An arginine sits in a loop of slr1565, an uncharacterized protein from Synechocystis sp., where the third loops of both chains of our starting antibody Fv meet it. Elsewhere the site offers a pair of histidines, an isoleucine and several acidic side chains. Every structure and change in binding described here is a computed prediction, with nothing measured.

The target: MLQLTPSAAQEIKRLQHSRQLTRHHFRLAVRPGGCAGWLYHLDFVPEITADDLEYESGGVTVLVDSQSAGYLHNLKLDYAEDLMGGGFRFTNPNAAQVCSCSLSFAPNLEKNL

The starting antibody: VH: QVQLQESGPGLVKPSETLSLTCTVSGFSASDYAVHWVRQAPGKGLEWLGVILFMGNTYYNTPFTSRLTISVDTSKNQFSLKLSSVTAADTAVYYCAREKATTLDHWGQGTLVTVSS VL: EIVLTQSPDFQSVTPKEKVTITCRASQSVRTSLHWYQQKPDQSPKLLIKHASKLASGIPSRFSGSGSGTDFTLTINSLEAEDAATYYCQQSVTDPDTFGQGTKLEIK

Predicted structure:
């Protein structure tokens, strides 16, 4: 089960509005890349496809492709803002390692197999 | 458990302002966009406008000068006002919740008759 | 504004038949095309979302297909309760628009 904190849900809605993407859909995915091997990818996409899984949290529909779903199971997405800047925070039970940048992770594949 | 209910006077005189309320339950008015759609007797569906989470509104072009959509999040209520009505505004008026750009839950609708 | 044209406007149908209804958009709506069912004296009900995805609680005899400008709603084995008016709706750009409707009646 994927969860957004209230602050993450509100920030997603704010970004969607400020970018004039209210007709788009929020997608959270993992893709190869980053220093730990897998990179979180947040995007607003114009279409929902047959492959997209839909999760509802905090008034936001989160699209996840079937390939990403296993890596994002029970993920908690938060947003924190401070004087040094704001950012999304990922608490991912499926991550064995997290890169120092916090935007990439190495999955816990042996546990998931 | 998601419910929307339209309410307001069923009869409005020409040139006056039509005023409707949509009371919602099972979700917070602060979390979802709500659309207004009407249907003249024996006719199809006509989109009137939407109010988004952030409070901004978009109106169908023929209504931009006459239509006001608003929300009171503390009451979980949406409102529609349509000024300067004529017989052409006689219709069943619906409010509907948006989810992923679809209208996934609709109110029962309320008939408003504009009589000359 | 995107105009949606449905065909046919009206169709008299027999139970257990396969029924198809089309919706054509004046410009591409990609997959942002949705179908609603409205039974007499009832509010519309979401039936198909995003061209082909079944809405919650909708029987599997309903299906949708298409992308771009040409879309089809199919009822594989019509039941008497499916007598209703069906509307397509696009959500790709303001204003949202609906097709003119297709009324199905039981013979």
């Amino acid at each position: 089960m994927l969860q957004l904190t209230p602050s993450a849900a509100q920030e997603i809605k704010r970004l969607q509005h400020s970018r004039q993407l209210t007709r788009h859909h929020f997608r959270l995915a993992v893709r190869p890349g980053g220093c730990a091997g897998w990179l979180y990818h947040l995007d607003f996409v114009p279409e929902i496809t047959a492959d997209d899984l839909e999760y509802e949290s905090g008034g936001v529909t989160v699209l996840v492709d079937s390939q990403s779903a296993g890596y994002l199971h029970n993920l908690k997405l938060d947003y924190a803002e401070d004087l040094m800047g704001g950012g999304f925070r990922f608490t991912n039970p499926n991550a064995a390692q997290v890169c120092s940048c916090s935007l990439s992770f190495a999955p816990n594949l042996e546990k998931n197999l | 458990q998601v419910q929307l209910q339209e309410s307001g006077p069923g009869l409005v005189k020409p040139s006056e302002t039509l005023s409707l309320t949509c009371t919602v339950s099972g979700f917070s008015a602060s979390d979802y966009a709500v659309h207004w759609v009407r249907q003249a007797p024996g006719k199809g569906l006509e989109w009137l406008g939407v109010i988004l989470f952030m409070g901004n509104t978009y109106y169908n072009t023929p209504f931009t000068s006459r239509l006001t959509i608003s929300v009171d999040t503390s009451k979980n209520q949406f409102s529609l006002k349509l000024s300067s009505v004529t017989a052409a505004d006689t219709a069943v008026y619906y409010c509907a919740r948006e989810k992923a750009t679809t209208l996934d839950h609709w109110g029962q609708g309320t008939l408003v008759t504009v009589s000359s | 504004e995107i105009v949606l044209t449905q065909s046919p406007d009206f169709q008299s149908v027999t139970p257990k038949e396969k029924v198809t209804i089309t919706c054509r958009a004046s410009q591409s709506v990609r997959t942002s095309l949705h179908w609603y069912q409205q039974k007499p004296d009832q509010s519309p009900k979401l039936l198909i979302k995003h061209a082909s995805k079944l809405a919650s609680g909708i029987p599997s005899r309903f299906s949708g297909s298409g992308s771009g400008t040409d879309f089809t709603l199919t009822i594989n084995s019509l039941e008497a309760e499916d007598a209703a008016t069906y509307y397509c709706q696009q959500s790709v750009t303001d204003p949202d628009t609906f097709g003119q409707g297709t009324k199905l009646e039981i013979k």

Numbering runs sequentially along each chain, without an antibody numbering scheme. Each round mutates the parent, meaning the best design so far.

## Round 1: A100Q, V92F and T93H

Heavy-chain A100Q replaces an alanine resting against target Thr61, while light-chain V92F and T93H replace residues that graze target Arg23. In the prediction, the trio appears to impair binding severely. No reliable bound arrangement emerges. All three side chains grow, so crowding is plausible, but none can be singled out.

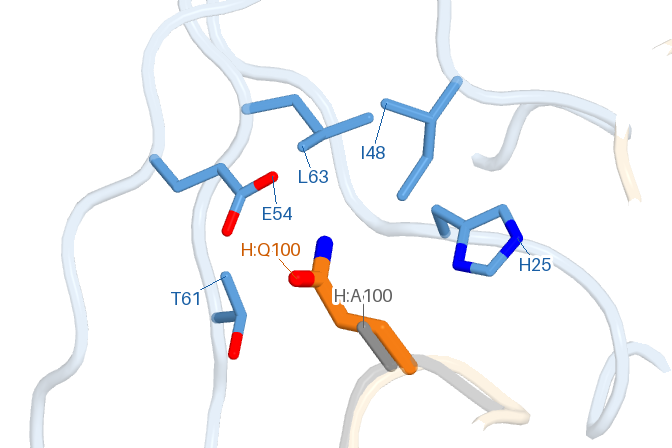
Heavy-chain A100Q near target His25 and Thr61, with the old side chain gray, the new one orange and target residues blue. The close-ups each come from a single predicted structure, whose polar contacts are dashed; the discussion ignores those that don't recur across predictions.

## Round 2: A33S, K99Q and S91A

Heavy-chain A33S changes a residue with no steady contact, and heavy-chain K99Q one that lies against target Glu56. Light-chain S91A changes a serine whose backbone hydrogen-bonds to target Arg23. If tested, this variant should come out slightly behind the parent. Both contacts survive, though others shift. Losing a positive charge beside a glutamate may explain the small cost.

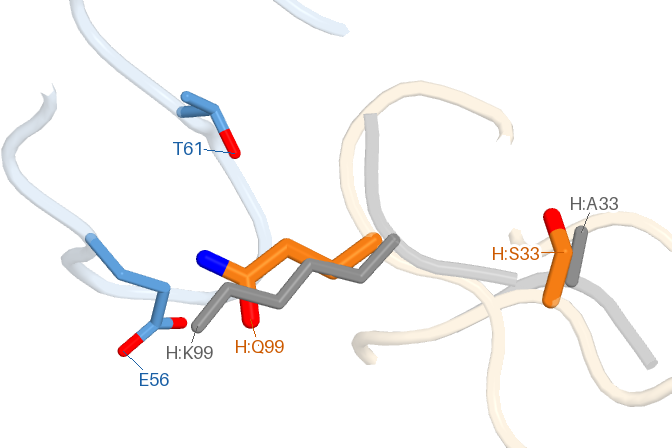
Heavy-chain K99Q and A33S with target Glu56 and Thr61.

## Round 3: K53R

Light-chain Lys53 touches target Ile48, hydrogen-bonds to the backbone of Asp52 and forms a salt bridge with Glu54. The prediction flags K53R as probably indistinguishable from the parent. Arginine keeps those interactions and adds a bond to the target's Thr49 backbone, apparently doing much the same job. Lysine stays.

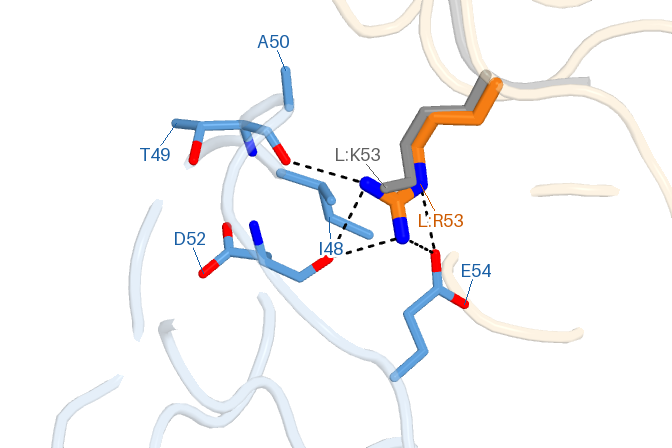
Light-chain K53R with target Ile48, Thr49, Asp52 and Glu54.

## Round 4: N56I

Heavy-chain N56I puts a hydrophobic residue where asparagine leans on target His17. Put simply, the antibody is expected to stick about as before. The isoleucine finds no steady partner, while heavy-chain Leu52 and Phe53 pick up the histidine, perhaps compensating.

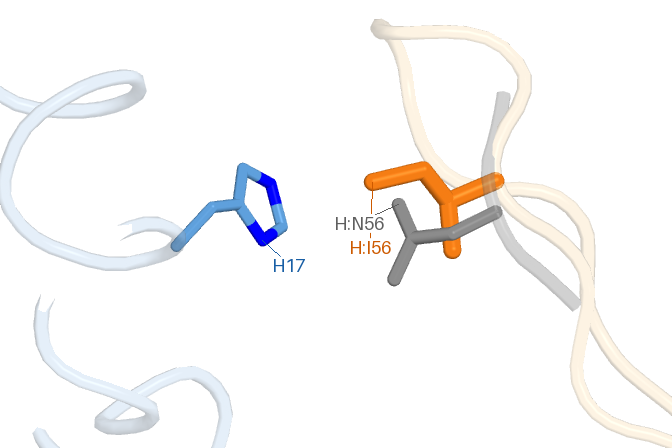
Heavy-chain N56I beside target His17.

## Round 5: L52Q, A100N and V92S

Heavy-chain L52Q and A100N alter residues touching target Thr22 and Thr61, respectively, and light-chain V92S alters one brushing target Arg23. With these installed, the antibody is predicted to be an inferior binder. The new asparagine hydrogen-bonds to target His25, but polar links to target Lys13, Glu47 and Glu54 are lost elsewhere. The local gain may come at the expense of the wider fit.

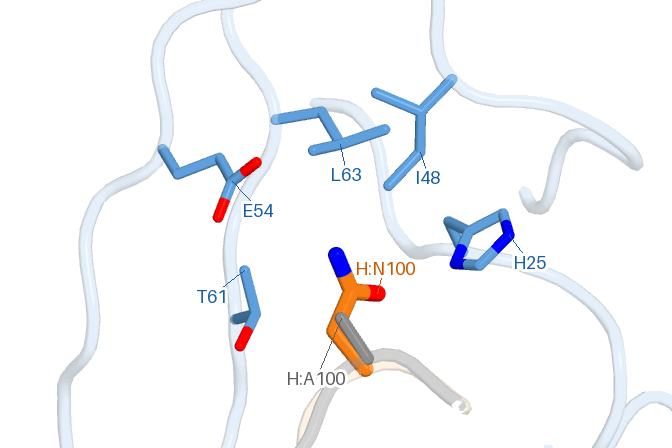
Heavy-chain A100N with target His25, Glu54 and Thr61.

## Round 6: T101E, R30N and K53N

Heavy-chain T101E changes a threonine against target Arg23 and His25. Light-chain R30N changes the contact with target Pro46 and Glu47, and light-chain K53N the lysine paired with target Glu54. Basically, these push predicted binding sharply downward. The model finds no convincing complex. Each mutation makes the antibody more negative, which probably suits this acid-rich site poorly.

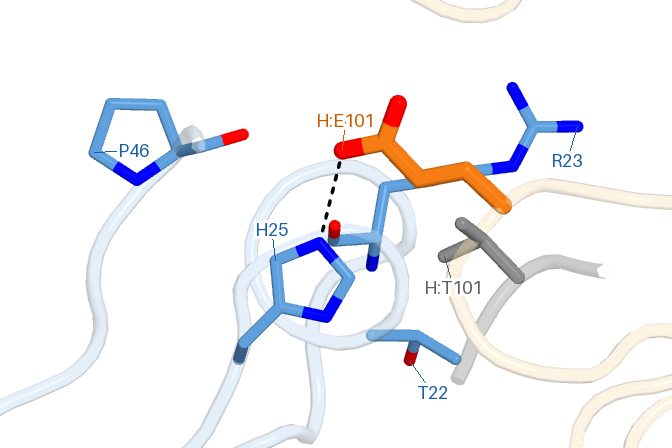
Heavy-chain T101E with target Thr22, Arg23 and His25.

## Round 7: K99H, T101Q and S91D

Heavy-chain K99H replaces the neighbor of target Glu56, while heavy-chain T101Q and light-chain S91D replace residues contacting target Arg23. Together they appear to impair modelled binding greatly. The antibody's placement becomes uncertain, so its contacts cannot tell us why.

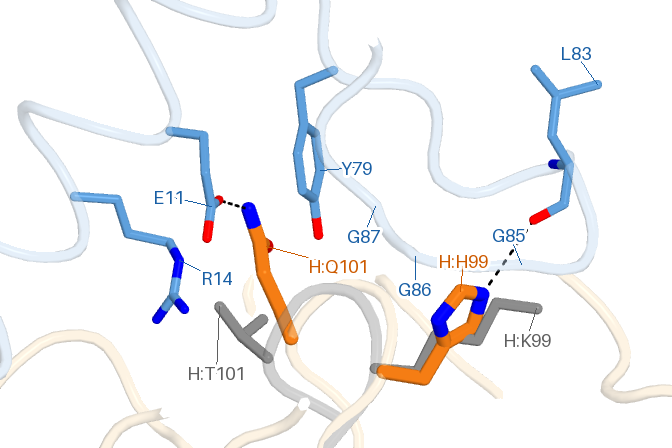
Heavy-chain T101Q and K99H, with the parent overlaid on the new pose, near target Glu11, Arg14 and Tyr79.

## Round 8: A100N, S91E and D94W

Heavy-chain A100N, at target Thr61, joins light-chain S91E and D94W, whose original residues hold target Arg23 by a backbone hydrogen bond and a salt bridge. If tested, this combination should fall far behind the parent. No trustworthy binding geometry remains, possibly because three larger side chains compete for limited room.

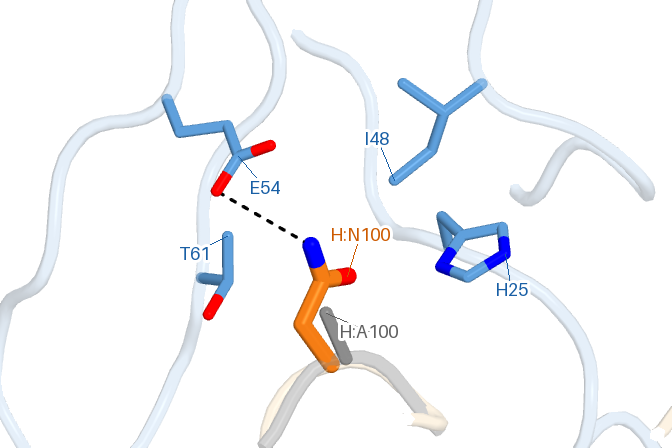
Heavy-chain A100N among target His25, Ile48, Glu54 and Thr61.

## Round 9: S91A

Light-chain S91A alone removes the hydroxyl from the serine bonded to target Arg23. The predicted verdict: probably no different from the parent. Heavy-chain Thr101 loses its contacts, but the hydrogen bond persists. That bond uses the backbone, which likely makes the hydroxyl dispensable. The starting design remains the parent.

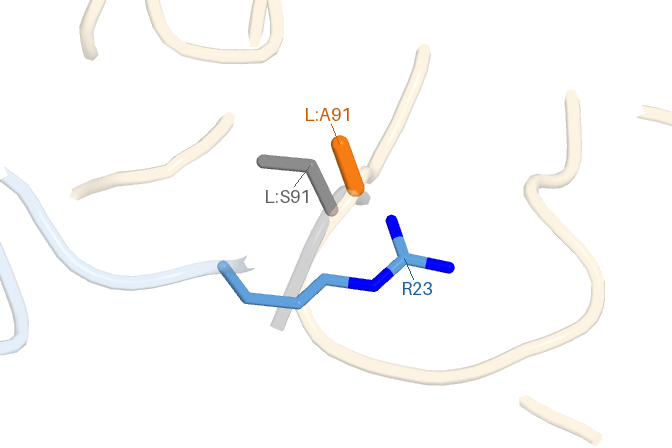
Light-chain S91A beside target Arg23.

## Round 10: T101I, R30L and D94F

Heavy-chain T101I changes the contact with target Arg23 and His25. Light-chain R30L replaces the arginine against target Pro46 and Glu47, and light-chain D94F an aspartate salt-bridged to target Arg23. Put simply, the set is predicted to make the antibody stick more tightly, and it becomes the parent.

The isoleucine keeps both partners, and the leucine touches target Glu47. The phenylalanine lies against target Arg23, which gains a salt bridge to heavy-chain Glu98. Aromatic rings pair well with arginine's flat, charged end, so this is an appealing explanation, although the round isolates no mutation.

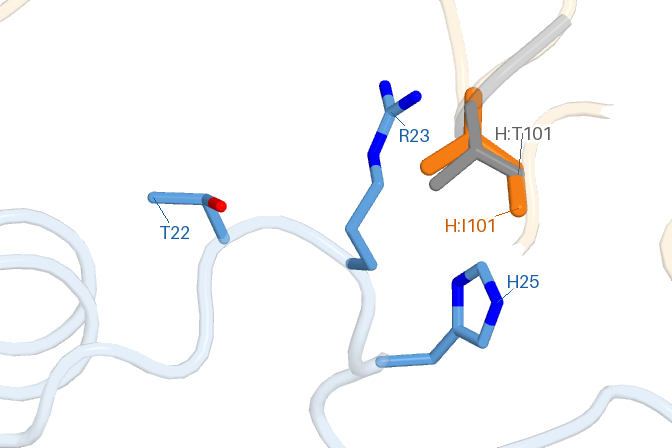
Heavy-chain T101I with target Thr22, Arg23 and His25.

## Round 11: A100Q and V92M

Heavy-chain A100Q lengthens the residue facing target Thr61, and light-chain V92M changes a valine at the fringe of the interface. With both installed, the antibody is expected to prove a far inferior binder. It has no dependable docking position. As in round 1, glutamine may be too large here, though again it has company.

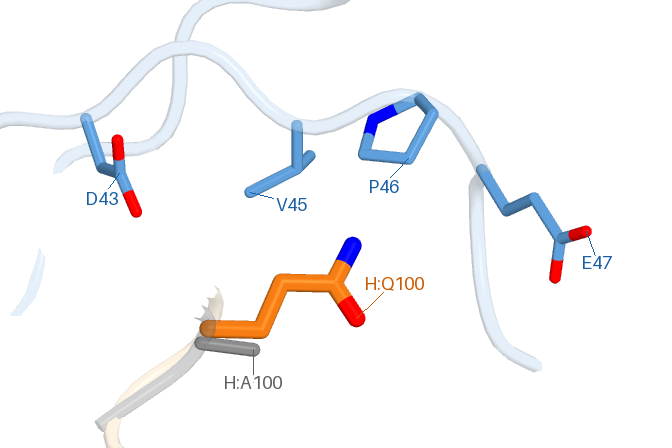
Heavy-chain A100Q, with the parent overlaid on the new pose, near target Asp43, Val45, Pro46 and Glu47.

## Round 12: A100Y

Heavy-chain A100Y alone swaps the methyl group against target Thr61 for an aromatic side chain. Basically, it drives computed binding steeply downward, leaving no well-defined complex. This time the cause is a single mutation. Every variant enlarging this alanine has fared worse, suggesting a space with little room to spare.

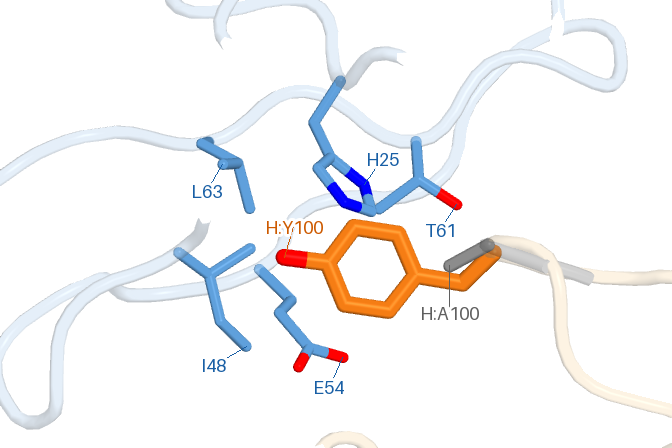
Heavy-chain A100Y with target His25, Ile48, Thr61 and Leu63.

## Round 13: N56I and K53R

Heavy-chain N56I revisits the contact with target His17, and light-chain K53R the lysine touching target Ile48, Ala50, Asp52 and Glu54. The pair appears to improve predicted binding, and both are carried forward.

The isoleucine now rests on target His17. The arginine keeps the salt bridge and bonds to the backbones of target Thr49 and Asp52, as its broad, hydrogen-donating tip allows. Each mutation was neutral alone in the starting design, so the benefit may depend on their pairing or on the round 10 changes.

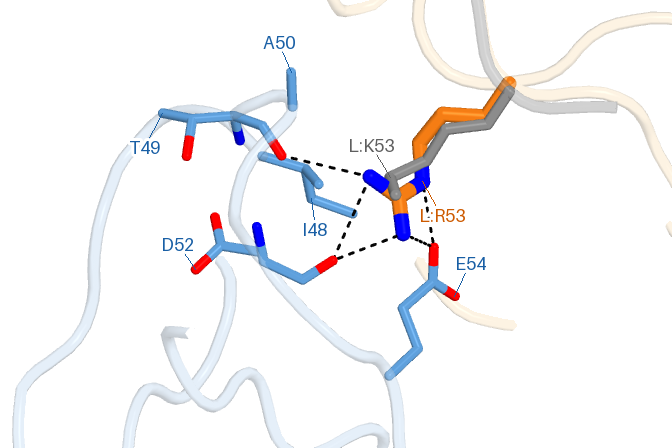
Light-chain K53R alongside target Ile48, Thr49, Asp52 and Glu54.

## Round 14: I101T

Heavy-chain I101T restores threonine where isoleucine touches target Arg23 and His25. If tested, the reversion should come out ahead of the parent, and it is kept. The partners are unchanged, so contacts do not explain the gain, though a small polar residue may suit these polar neighbors. A successful combination can evidently carry a mutation worth undoing.

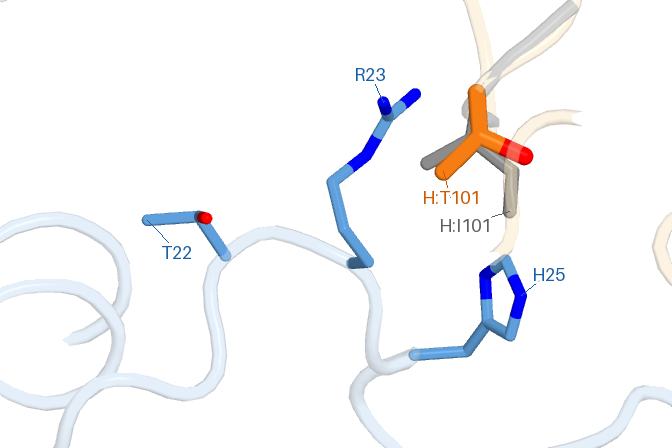
Heavy-chain I101T with target Thr22, Arg23 and His25.

## Round 15: K99Y and H50M

Heavy-chain K99Y replaces the lysine against target Glu56, and light-chain H50M the histidine against target Ile48. The prediction flags this pair as probably much looser than the parent. Both contacts remain and methionine also reaches target His25, but heavy-chain Tyr32 no longer nestles against target Glu56. That shift and the lost positive charge could contribute, although neither mutation is tested alone.

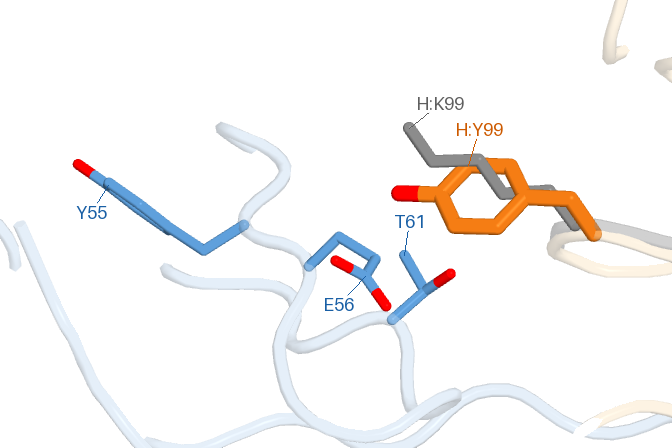
Heavy-chain K99Y with target Tyr55, Glu56 and Thr61.

## Round 16: Y32Q and D96M

Heavy-chain Y32Q changes a tyrosine that hydrogen-bonds to target Glu56 and lies against it and Gly59. Light-chain D96M changes an aspartate salt-bridged to target Arg23. Put simply, the antibody is expected to stick far less tightly. The model cannot place it with confidence, plausibly because two separate polar anchors vanish at once.

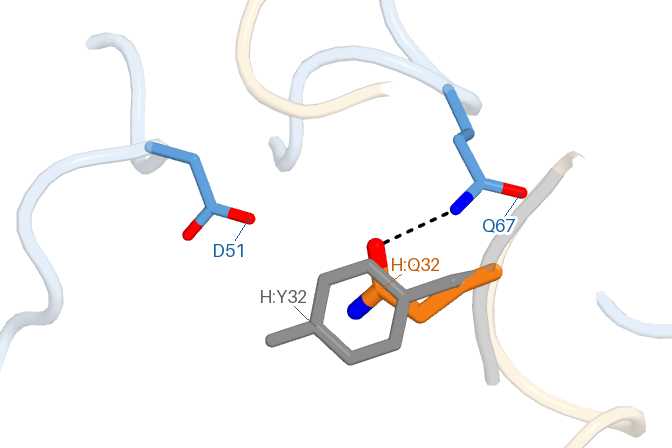
Heavy-chain Y32Q, with the parent overlaid on the new pose, near target Asp51 and Gln67.

## Round 17: S91A

Light-chain S91A returns on the current parent, where the serine's backbone still bonds to target Arg23. With alanine installed, the antibody is predicted to be an equivalent binder. The bond again survives, supporting the idea that the hydroxyl adds little. Serine stays.

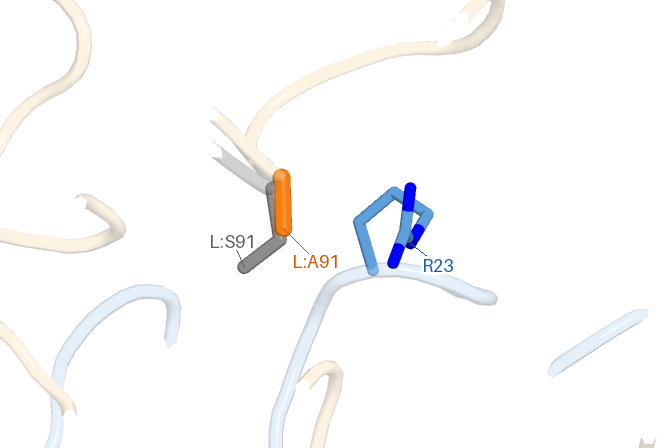
Light-chain S91A next to target Arg23.

## Round 18: L30R and S91A

Light-chain L30R restores arginine where leucine now touches target Pro46 and Glu47, accompanied by light-chain S91A at target Arg23. Basically, predicted binding goes nowhere, and the parent stands. The arginine keeps both neighbors, while the alanine only skims its partner. Since the leucine looks dispensable and heavy-chain Ile101 was worth reverting, light-chain D94F is the likeliest source of the round 10 gain.

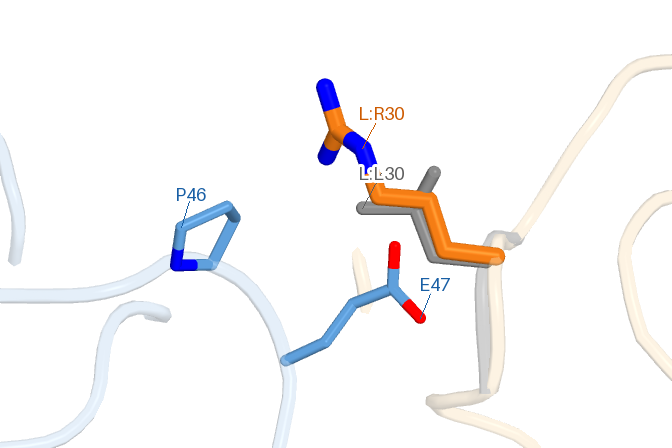
Light-chain L30R with target Pro46 and Glu47.

## Round 19: I56N, H50M and F94I

Heavy-chain I56N and light-chain H50M and F94I change the residues against target His17, Ile48 and Arg23, respectively. Together they appear to impair computed binding severely, and no credible complex forms. Losing the aromatic ring may matter, but H50M also features in round 15's setback, so the cause remains open.

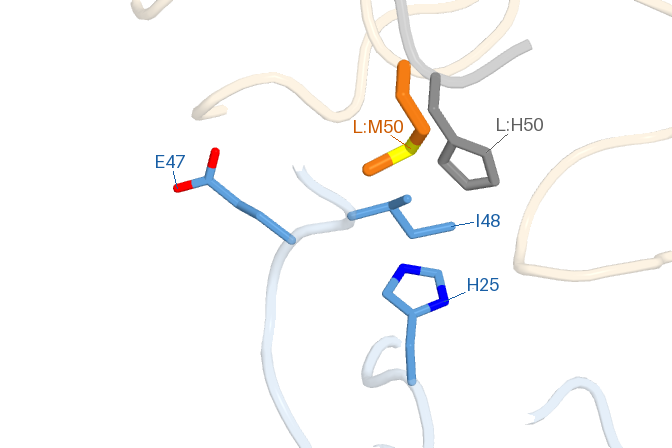
Light-chain H50M with target His25, Glu47 and Ile48.

## What this target wants

The best design comes from round 14 and is predicted to bind far better than the start. It carries heavy-chain N56I and light-chain R30L, K53R and D94F.

Its sequence: VH: QVQLQESGPGLVKPSETLSLTCTVSGFSASDYAVHWVRQAPGKGLEWLGVILFMGITYYNTPFTSRLTISVDTSKNQFSLKLSSVTAADTAVYYCAREKATTLDHWGQGTLVTVSS VL: EIVLTQSPDFQSVTPKEKVTITCRASQSVLTSLHWYQQKPDQSPKLLIKHASRLASGIPSRFSGSGSGTDFTLTINSLEAEDAATYYCQQSVTFPDTFGQGTKLEIK

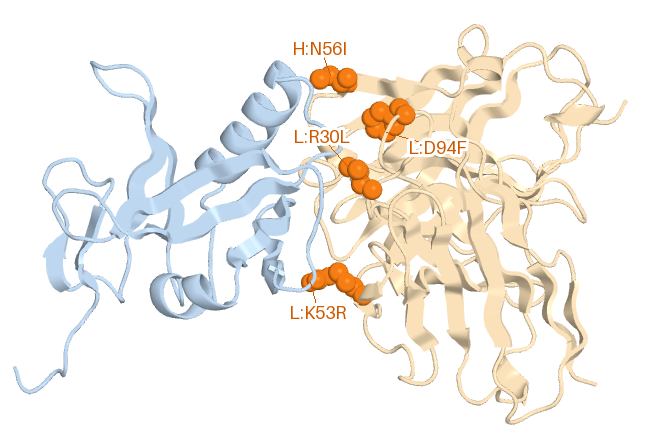
The whole final complex, with the target pale blue, the antibody pale orange and side chains that differ from the start as orange spheres.

The predictions favor surrounding target Arg23 with both acids and an aromatic ring. Heavy-chain Glu98 and light-chain Asp96 supply salt bridges, light-chain Phe94 supplies the ring, and light-chain position 91 contributes its backbone, with serine or alanine equally acceptable. Next door, they favor small heavy-chain residues: Ala100 against target Thr61, and threonine over isoleucine at position 101.

Along the target's acidic stretch, they favor positive charges and hydrogen-bond donors: light-chain Lys49 and Arg53 at target Glu54, and heavy-chain Tyr32 and Lys99 at target Glu56. Light-chain His50 covers target Ile48, heavy-chain Ile56 offers a hydrophobic surface to target His17, and light-chain position 30 seems to accept leucine or arginine.

The clearest thing to avoid is bulk at heavy-chain position 100. The predictions also disfavor making the interface more negative or stripping its polar anchors, though that evidence comes from combined mutations.